User: What is the target, and what does the starting binder look like?

Advisor: The target is a four helix bundle protein from Sphaerospermopsis, possibly one domain of a longer chain. The binder is a 93-residue minibinder. All structures and binding outcomes here are computed predictions, with no assay behind them.

User: These are the sequences.

Target: MDNKSFESLDFYQDSLKLLKAAYRLADSLPNHERYNLSDQLRRSSCSILLNIAESYGRYHYLDRLRFLYIARGSLTETASIFIIAESLGYCTKEQLNWVNELREKIEKNMNGYCRFIKNSKQGQEEYGNKMEWLNGD

Starting binder: NKLEDSVEALILIAKSLKDGLVKPKKIARVLYYMYAKDPDYASVFKNFDIDKNYTKKEVKKIFMKLIKKMKKKTDDPEILKKLKELKKVVKEA

The predicted pose of the binder on its target:
Amino acid sequence: MDNKSFESLDFYQDSLKLLKAAYRLADSLPNHERYNLSDQLRRSSCSILLNIAESYGRYHYLDRLRFLYIARGSLTETASIFIIAESLGYCTKEQLNWVNELREKIEKNMNGYCRFIKNSKQGQEEYGNKMEWLNGD
Amino acid sequence: NKLEDSVEALILIAKSLKDGLVKPKKIARVLYYMYAKDPDYASVFKNFDIDKNYTKKEVKKIFMKLIKKMKKKTDDPEILKKLKELKKVVKEA
Repeated sequence: MDNKSFESLDFYQDSLKLLKAAYRLADSLPNHERYNLSDQLRRSSCSILLNIAESYGRYHYLDRLRFLYIARGSLTETASIFIIAESLGYCTKEQLNWVNELREKIEKNMNGYCRFIKNSKQGQEEYGNKMEWLNGD
Repeated sequence: NKLEDSVEALILIAKSLKDGLVKPKKIARVLYYMYAKDPDYASVFKNFDIDKNYTKKEVKKIFMKLIKKMKKKTDDPEILKKLKELKKVVKEA
């Protein structure tokens, strides 16, 4: 079991920085992107933070990993939308490079945390590997 | 600033509620996971039921309780301004 508070996770703070950048870009896009790139950017970036929080609240290590893997996928999706935005002239290459550097840092630290959780085997002795989990989304 | 960062995160989560991007039940659960173990905010979640299908109205009440406690933790004008923004977003949701 990790001993760190939620806010002390290295990738949480960097994910919050990325989320703020994503919303700033989404707010700046022209109106015709409102239900397209702006919507996609808000959904994917928000998903990163929400799934990190969900993993933090879960007990069984496999359940925690599932939510971190979802967050990692959303991180990739967010970065891909920035690539599209740069190609369309909505952000600069410098801004894209900053986002990519931040994404790499988040992913590295998140992967390290996933390895820690995987090695912990938390909940395996109590519940085994076959638990049925209610999905409330 | 740790409190400022928390308020900024809450503003973005409240916007996801307002815009219908995330179900209220999931937002309630996320707020619980973020704050229920923090002594400063644990009382907000005293009767919280993780399995309950929280409505948008009930989630807004959770936000308002969090805002009230956060206001008591600061005199910083910039953080108080962001708390007003958060309250506005929650009311508009």

Where is the site?

Advisor: It lies mostly on the target's helices. Nonpolar residues such as F6, L16, L19, L50 and A53 sit alongside Y23 and the charged K20, R42 and E54. The binder meets them with its first two helices and the connecting loop.

User: Is the A9L variant worth pursuing for binding?

Advisor: No, it is predicted to bind worse. Binder A9, in helix 1, rests against target L16, and with leucine there is no reliable pose. The larger side chain may be hard to accommodate as this design sits on the target.

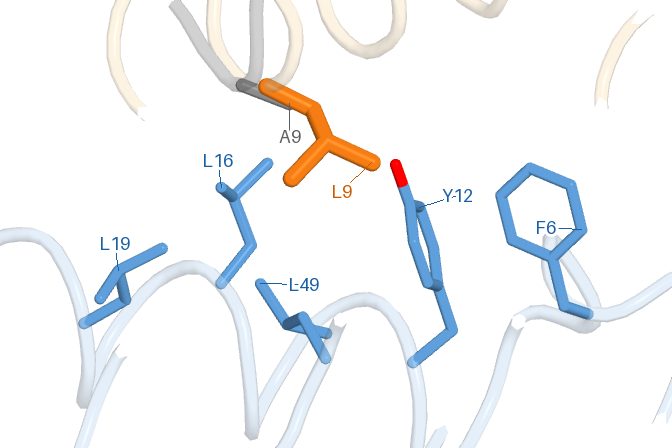
The A9L swap near target Y12, L16 and L19, with the old side chain gray, the new one orange and target residues blue. Dashes in these pictures mark polar contacts in a single prediction; only those that persist from model to model count as bonds in the text.

User: If R29Y were adopted, would it be worth keeping?

Advisor: No, predicted binding declines sharply. Binder R29, in helix 2, forms a salt bridge with target E54, although it also lies near the like-charged R58. Tyrosine leaves the pose uncertain, perhaps because losing the bridge outweighs any relief from repulsion.

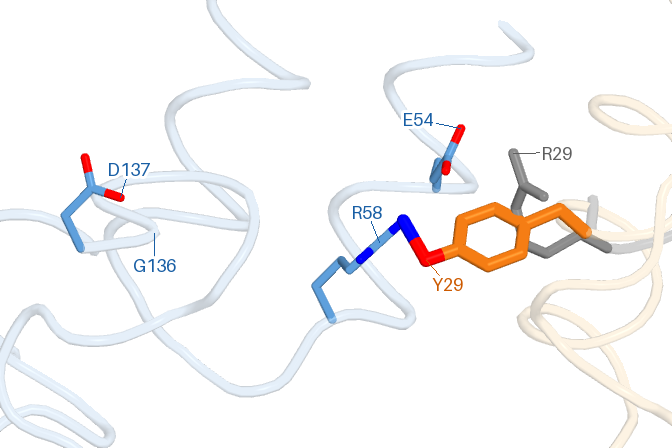
The R29Y swap with target E54 and R58.

User: Does A9W bind less well than the best design so far?

Advisor: Yes, far less well in the prediction. Tryptophan puts a large, rigid ring system where alanine's methyl meets target L16, and no dependable pose emerges. Crowding is a plausible cause.

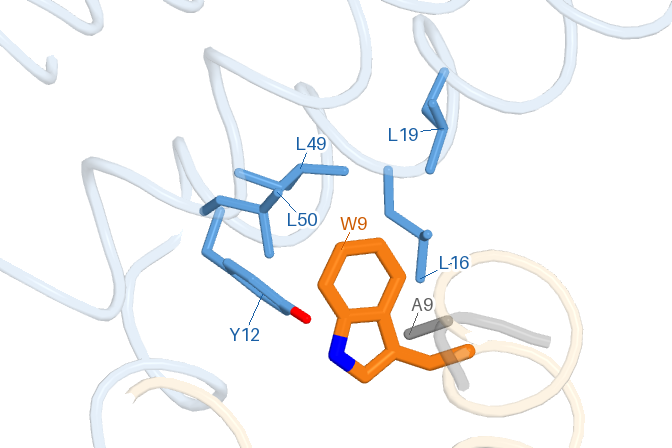
The A9W swap with target Y12, L16, L19 and L49.

User: What is the expected affinity change for K23N?

Advisor: None to speak of is predicted. Binder position 23 is in the loop, and neither lysine nor asparagine makes a lasting contact with the target, so there seems little to lose or gain.

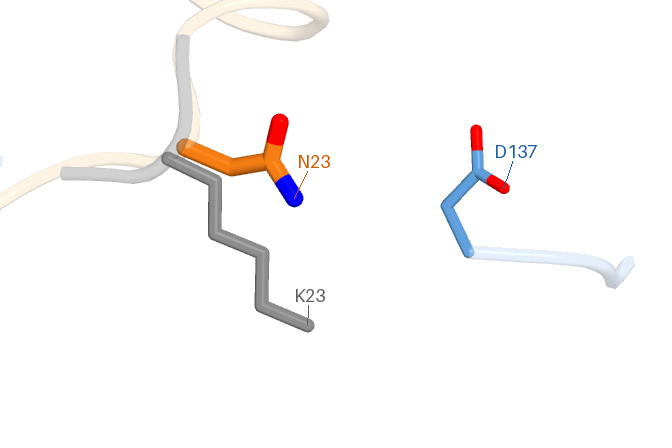
The K23N swap with target D137.

User: Give me a call on K2R: keep, cut, or indifferent?

Advisor: Indifferent; predicted binding is flat. Binder K2, at the start of helix 1, only grazes target E7, while arginine forms a salt bridge with it. An exposed ion pair may earn little, since water competes for both charges. The starting design remains the best so far.

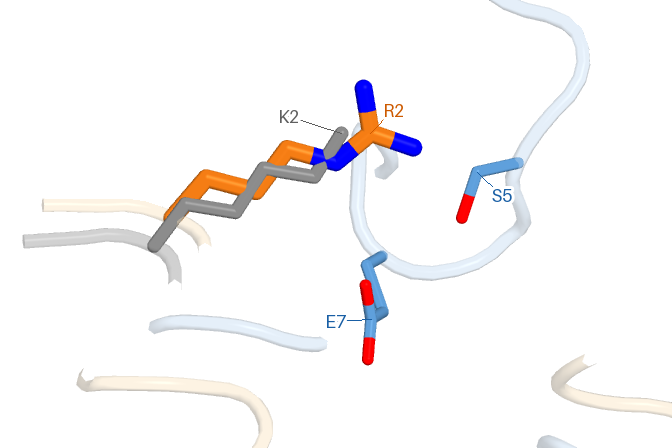
The K2R swap with target S5 and E7.

User: Is L12V worth pursuing?

Advisor: Not for binding, which is predicted to stay about the same. Binder L12, in helix 1, lies against target L19 and Y23, and valine keeps both contacts. A smaller nonpolar side chain apparently serves as well.

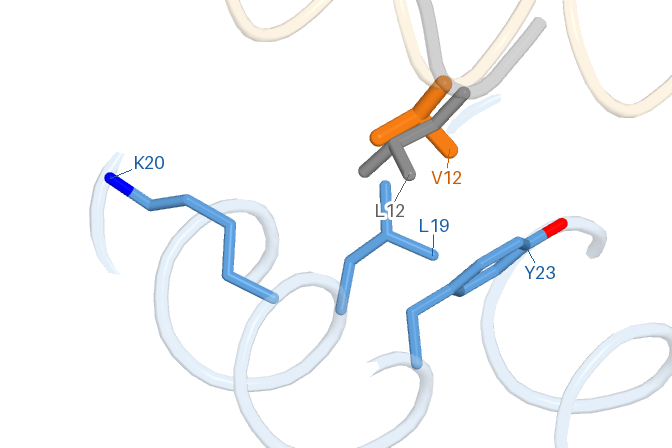
The L12V swap with target L19, K20 and Y23.

User: Would V30I be worth keeping if adopted?

Advisor: No, computed binding falls steeply. Binder V30, in helix 2, sits against target L50 and A53. Isoleucine adds just one carbon, yet the complex can no longer be placed with confidence, which suggests there is no spare room.

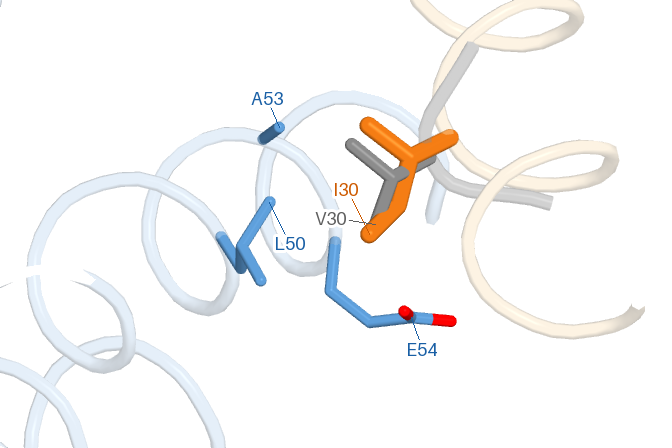
The V30I swap with target L50, A53 and E54.

User: Does A9I bind less well than the best design so far?

Advisor: Yes, it is predicted to bind much less well. Alanine's contact with target L16 gives way to an uncertain pose. Isoleucine branches right beside the backbone, which may be awkward in a close fit between helices.

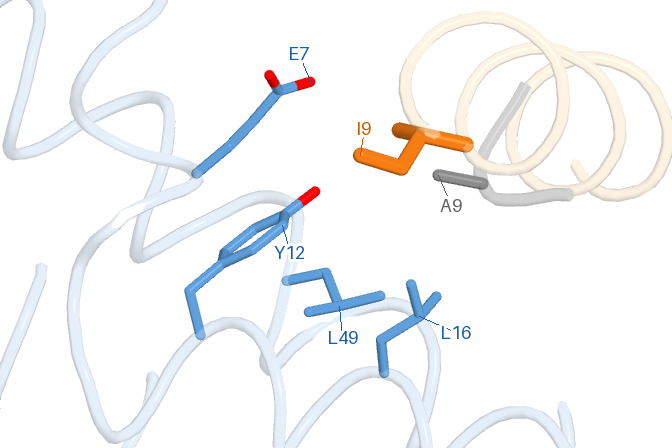
The A9I swap with target Y12, L16 and L49.

User: What affinity change is expected for V30G?

Advisor: A large predicted increase, making this the best design so far. Glycine only brushes target L50 and A53, where valine was packed against them. Elsewhere, binder L21 gains contact with target D39, and binder M34 with target A53. Glycine usually costs a helix some stability, but removing the side chain may let the surfaces settle together. That would fit the result with isoleucine.

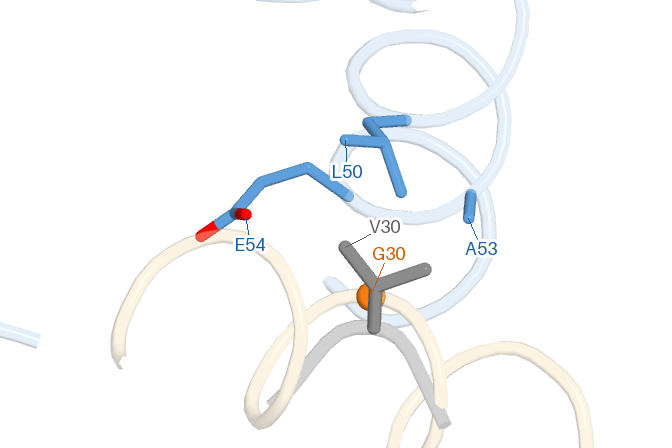
The V30G swap with target L50, A53 and E54.

User: With V30G carried forward, what is your call on E8G?

Advisor: Cut; predicted binding worsens greatly. Binder E8, in helix 1, lies along target K20 and forms a salt bridge with it. Glycine holds no steady contact. The lost pairing probably matters, and glycine may also loosen the helix.

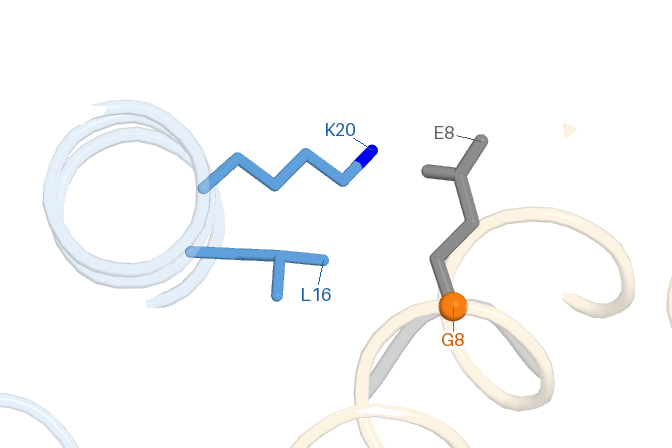
The E8G swap with target L16 and K20.

User: Is A9L worth pursuing on top of V30G?

Advisor: Not for binding; the prediction is essentially unchanged, so alanine stays. Leucine now keeps the contact with target L16 and adds one with target Y12. The same swap hurts in the starting design, so V30G may shift the fit enough to make room. A swap's effect can depend on the rest of the binder.

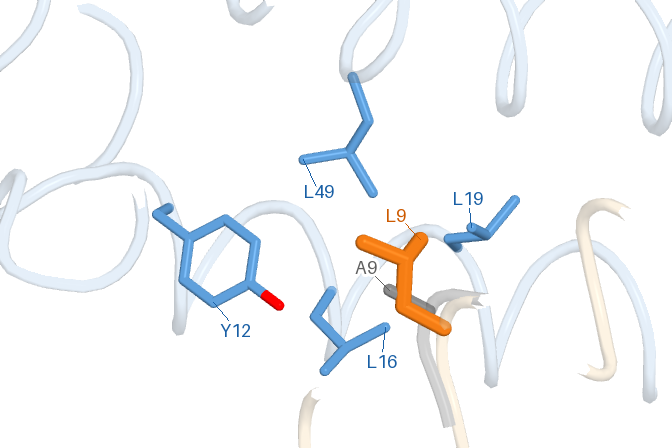
The A9L swap in the V30G design, with target Y12, L16 and L19.

User: If S16A were adopted, would it be worth keeping?

Advisor: Yes, predicted binding improves, and V30G+S16A becomes the best design so far. At binder position 16, in helix 1, serine and alanine both make only glancing contact with target Y23 and C46, so the contacts don't explain the gain. Alanine may help by favoring the helix, or by removing a hydroxyl from a fairly nonpolar spot.

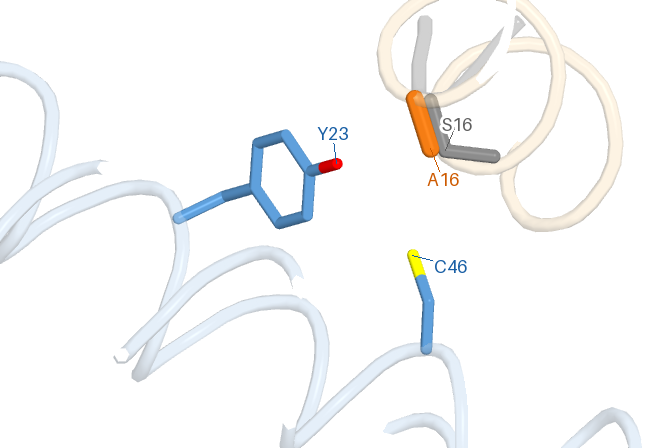
The S16A swap with target Y23 and C46.

User: Does D75K bind less well than that design?

Advisor: No, about as well by prediction, and it is not carried forward. Binder position 75 is in a loop and has no persistent target contact with either charge. A salt bridge appears elsewhere, between binder D19 and target R42, without an evident benefit.

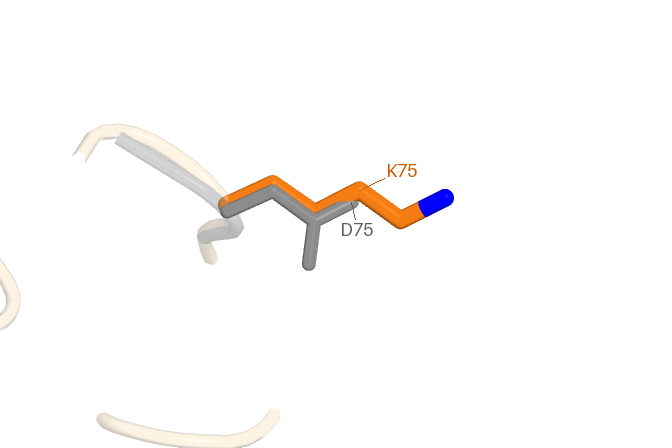
The D75K swap, with no target residue near enough to be drawn.

User: What is the expected affinity change for L12Q?

Advisor: A large predicted decrease. In the best design so far, binder L12 touches target L19, K20 and Y23, with a backbone hydrogen bond to Y23. Glutamine keeps everything except the K20 contact. Since valine is tolerated in the starting design, the likely problem is a polar amide on a largely nonpolar patch.

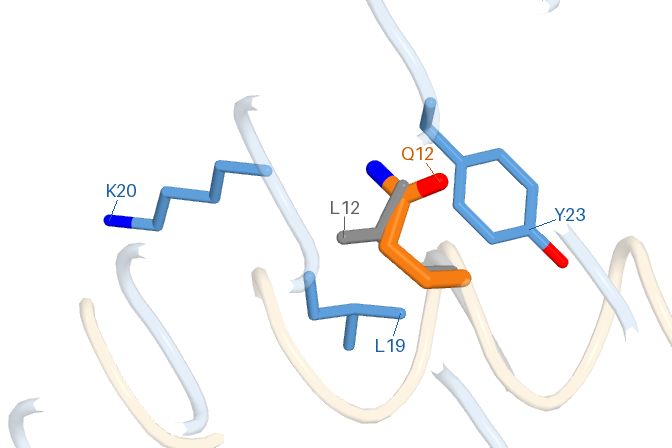
The L12Q swap with target L19, K20 and Y23.

User: Keep, cut, or indifferent on K26T?

Advisor: Cut; modelled binding is much worse. Binder K26, in helix 2, lays its chain against target L50, hydrogen bonds to N51 and forms a salt bridge with E54. Threonine merely skims L50. Being short and uncharged, it presumably cannot replace those roles.

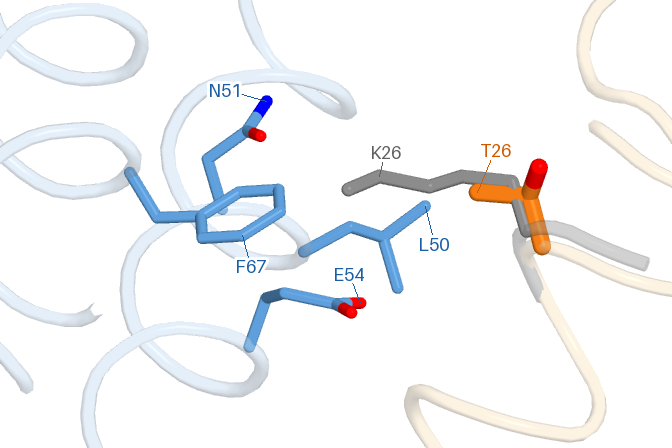
The K26T swap with target L50, N51 and E54.

User: Is Y33F worth pursuing for binding?

Advisor: Yes, it is predicted to bind better, and it is kept. Binder Y33, in helix 2, covers target A53, E54 and G57. Phenylalanine holds those contacts and adds target R58, so dropping the hydroxyl may let the ring sit more snugly. Binder K2 also settles against target E7, and the bridge from binder D19 to target R42 appears, though that bridge brings no clear gain with D75K.

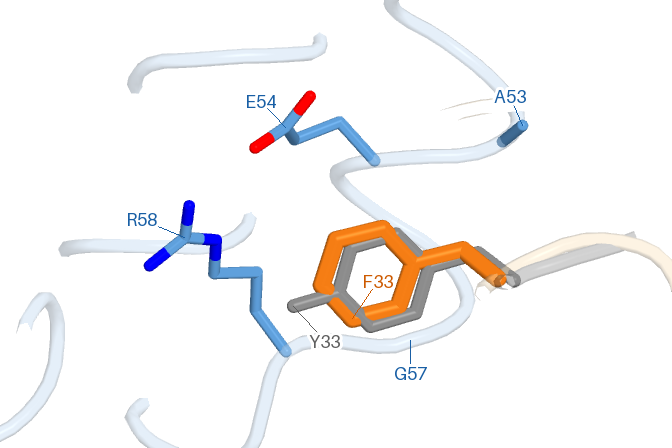
The Y33F swap with target A53, E54, G57 and R58.

User: Which design is best overall?

Advisor: S16A+V30G+Y33F, which has a confidently modelled interface and is predicted to bind far better than the start. Each of its swaps makes a side chain smaller.

Final binder: NKLEDSVEALILIAKALKDGLVKPKKIARGLYFMYAKDPDYASVFKNFDIDKNYTKKEVKKIFMKLIKKMKKKTDDPEILKKLKELKKVVKEA

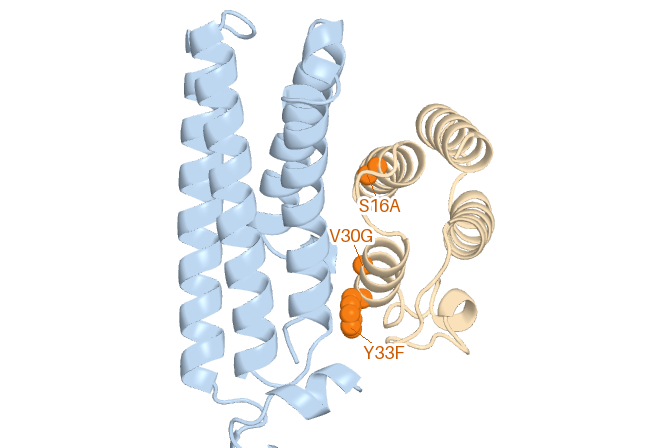
The final complex, with the target pale blue, the binder pale orange and the side chains that differ from the start as orange spheres.

User: What does this target want from a binder?

Advisor: The predictions favor a close nonpolar fit flanked by charged pairs. On the binder, that means glutamate at 8 for target K20, and lysine at 26 and arginine at 29 for target E54. Binder position 12 suits leucine or valine against target L19 and Y23, and position 33 favors phenylalanine over tyrosine. Binder I13, L21 and M34 add packing, though no variant tests them.

Small residues are favored at close approaches: glycine at binder 30, facing target L50 and A53, and alanine at binder 16. Alanine also suffices at binder 9, where leucine is at best neutral.

The predictions argue against extra bulk at binder 30, tryptophan or isoleucine at 9 (tried only before V30G), a polar residue like glutamine at 12, and giving up the charged side chains at 8, 26 or 29. The swaps at binder 2, 23 and 75 make little predicted difference, even when a new salt bridge forms.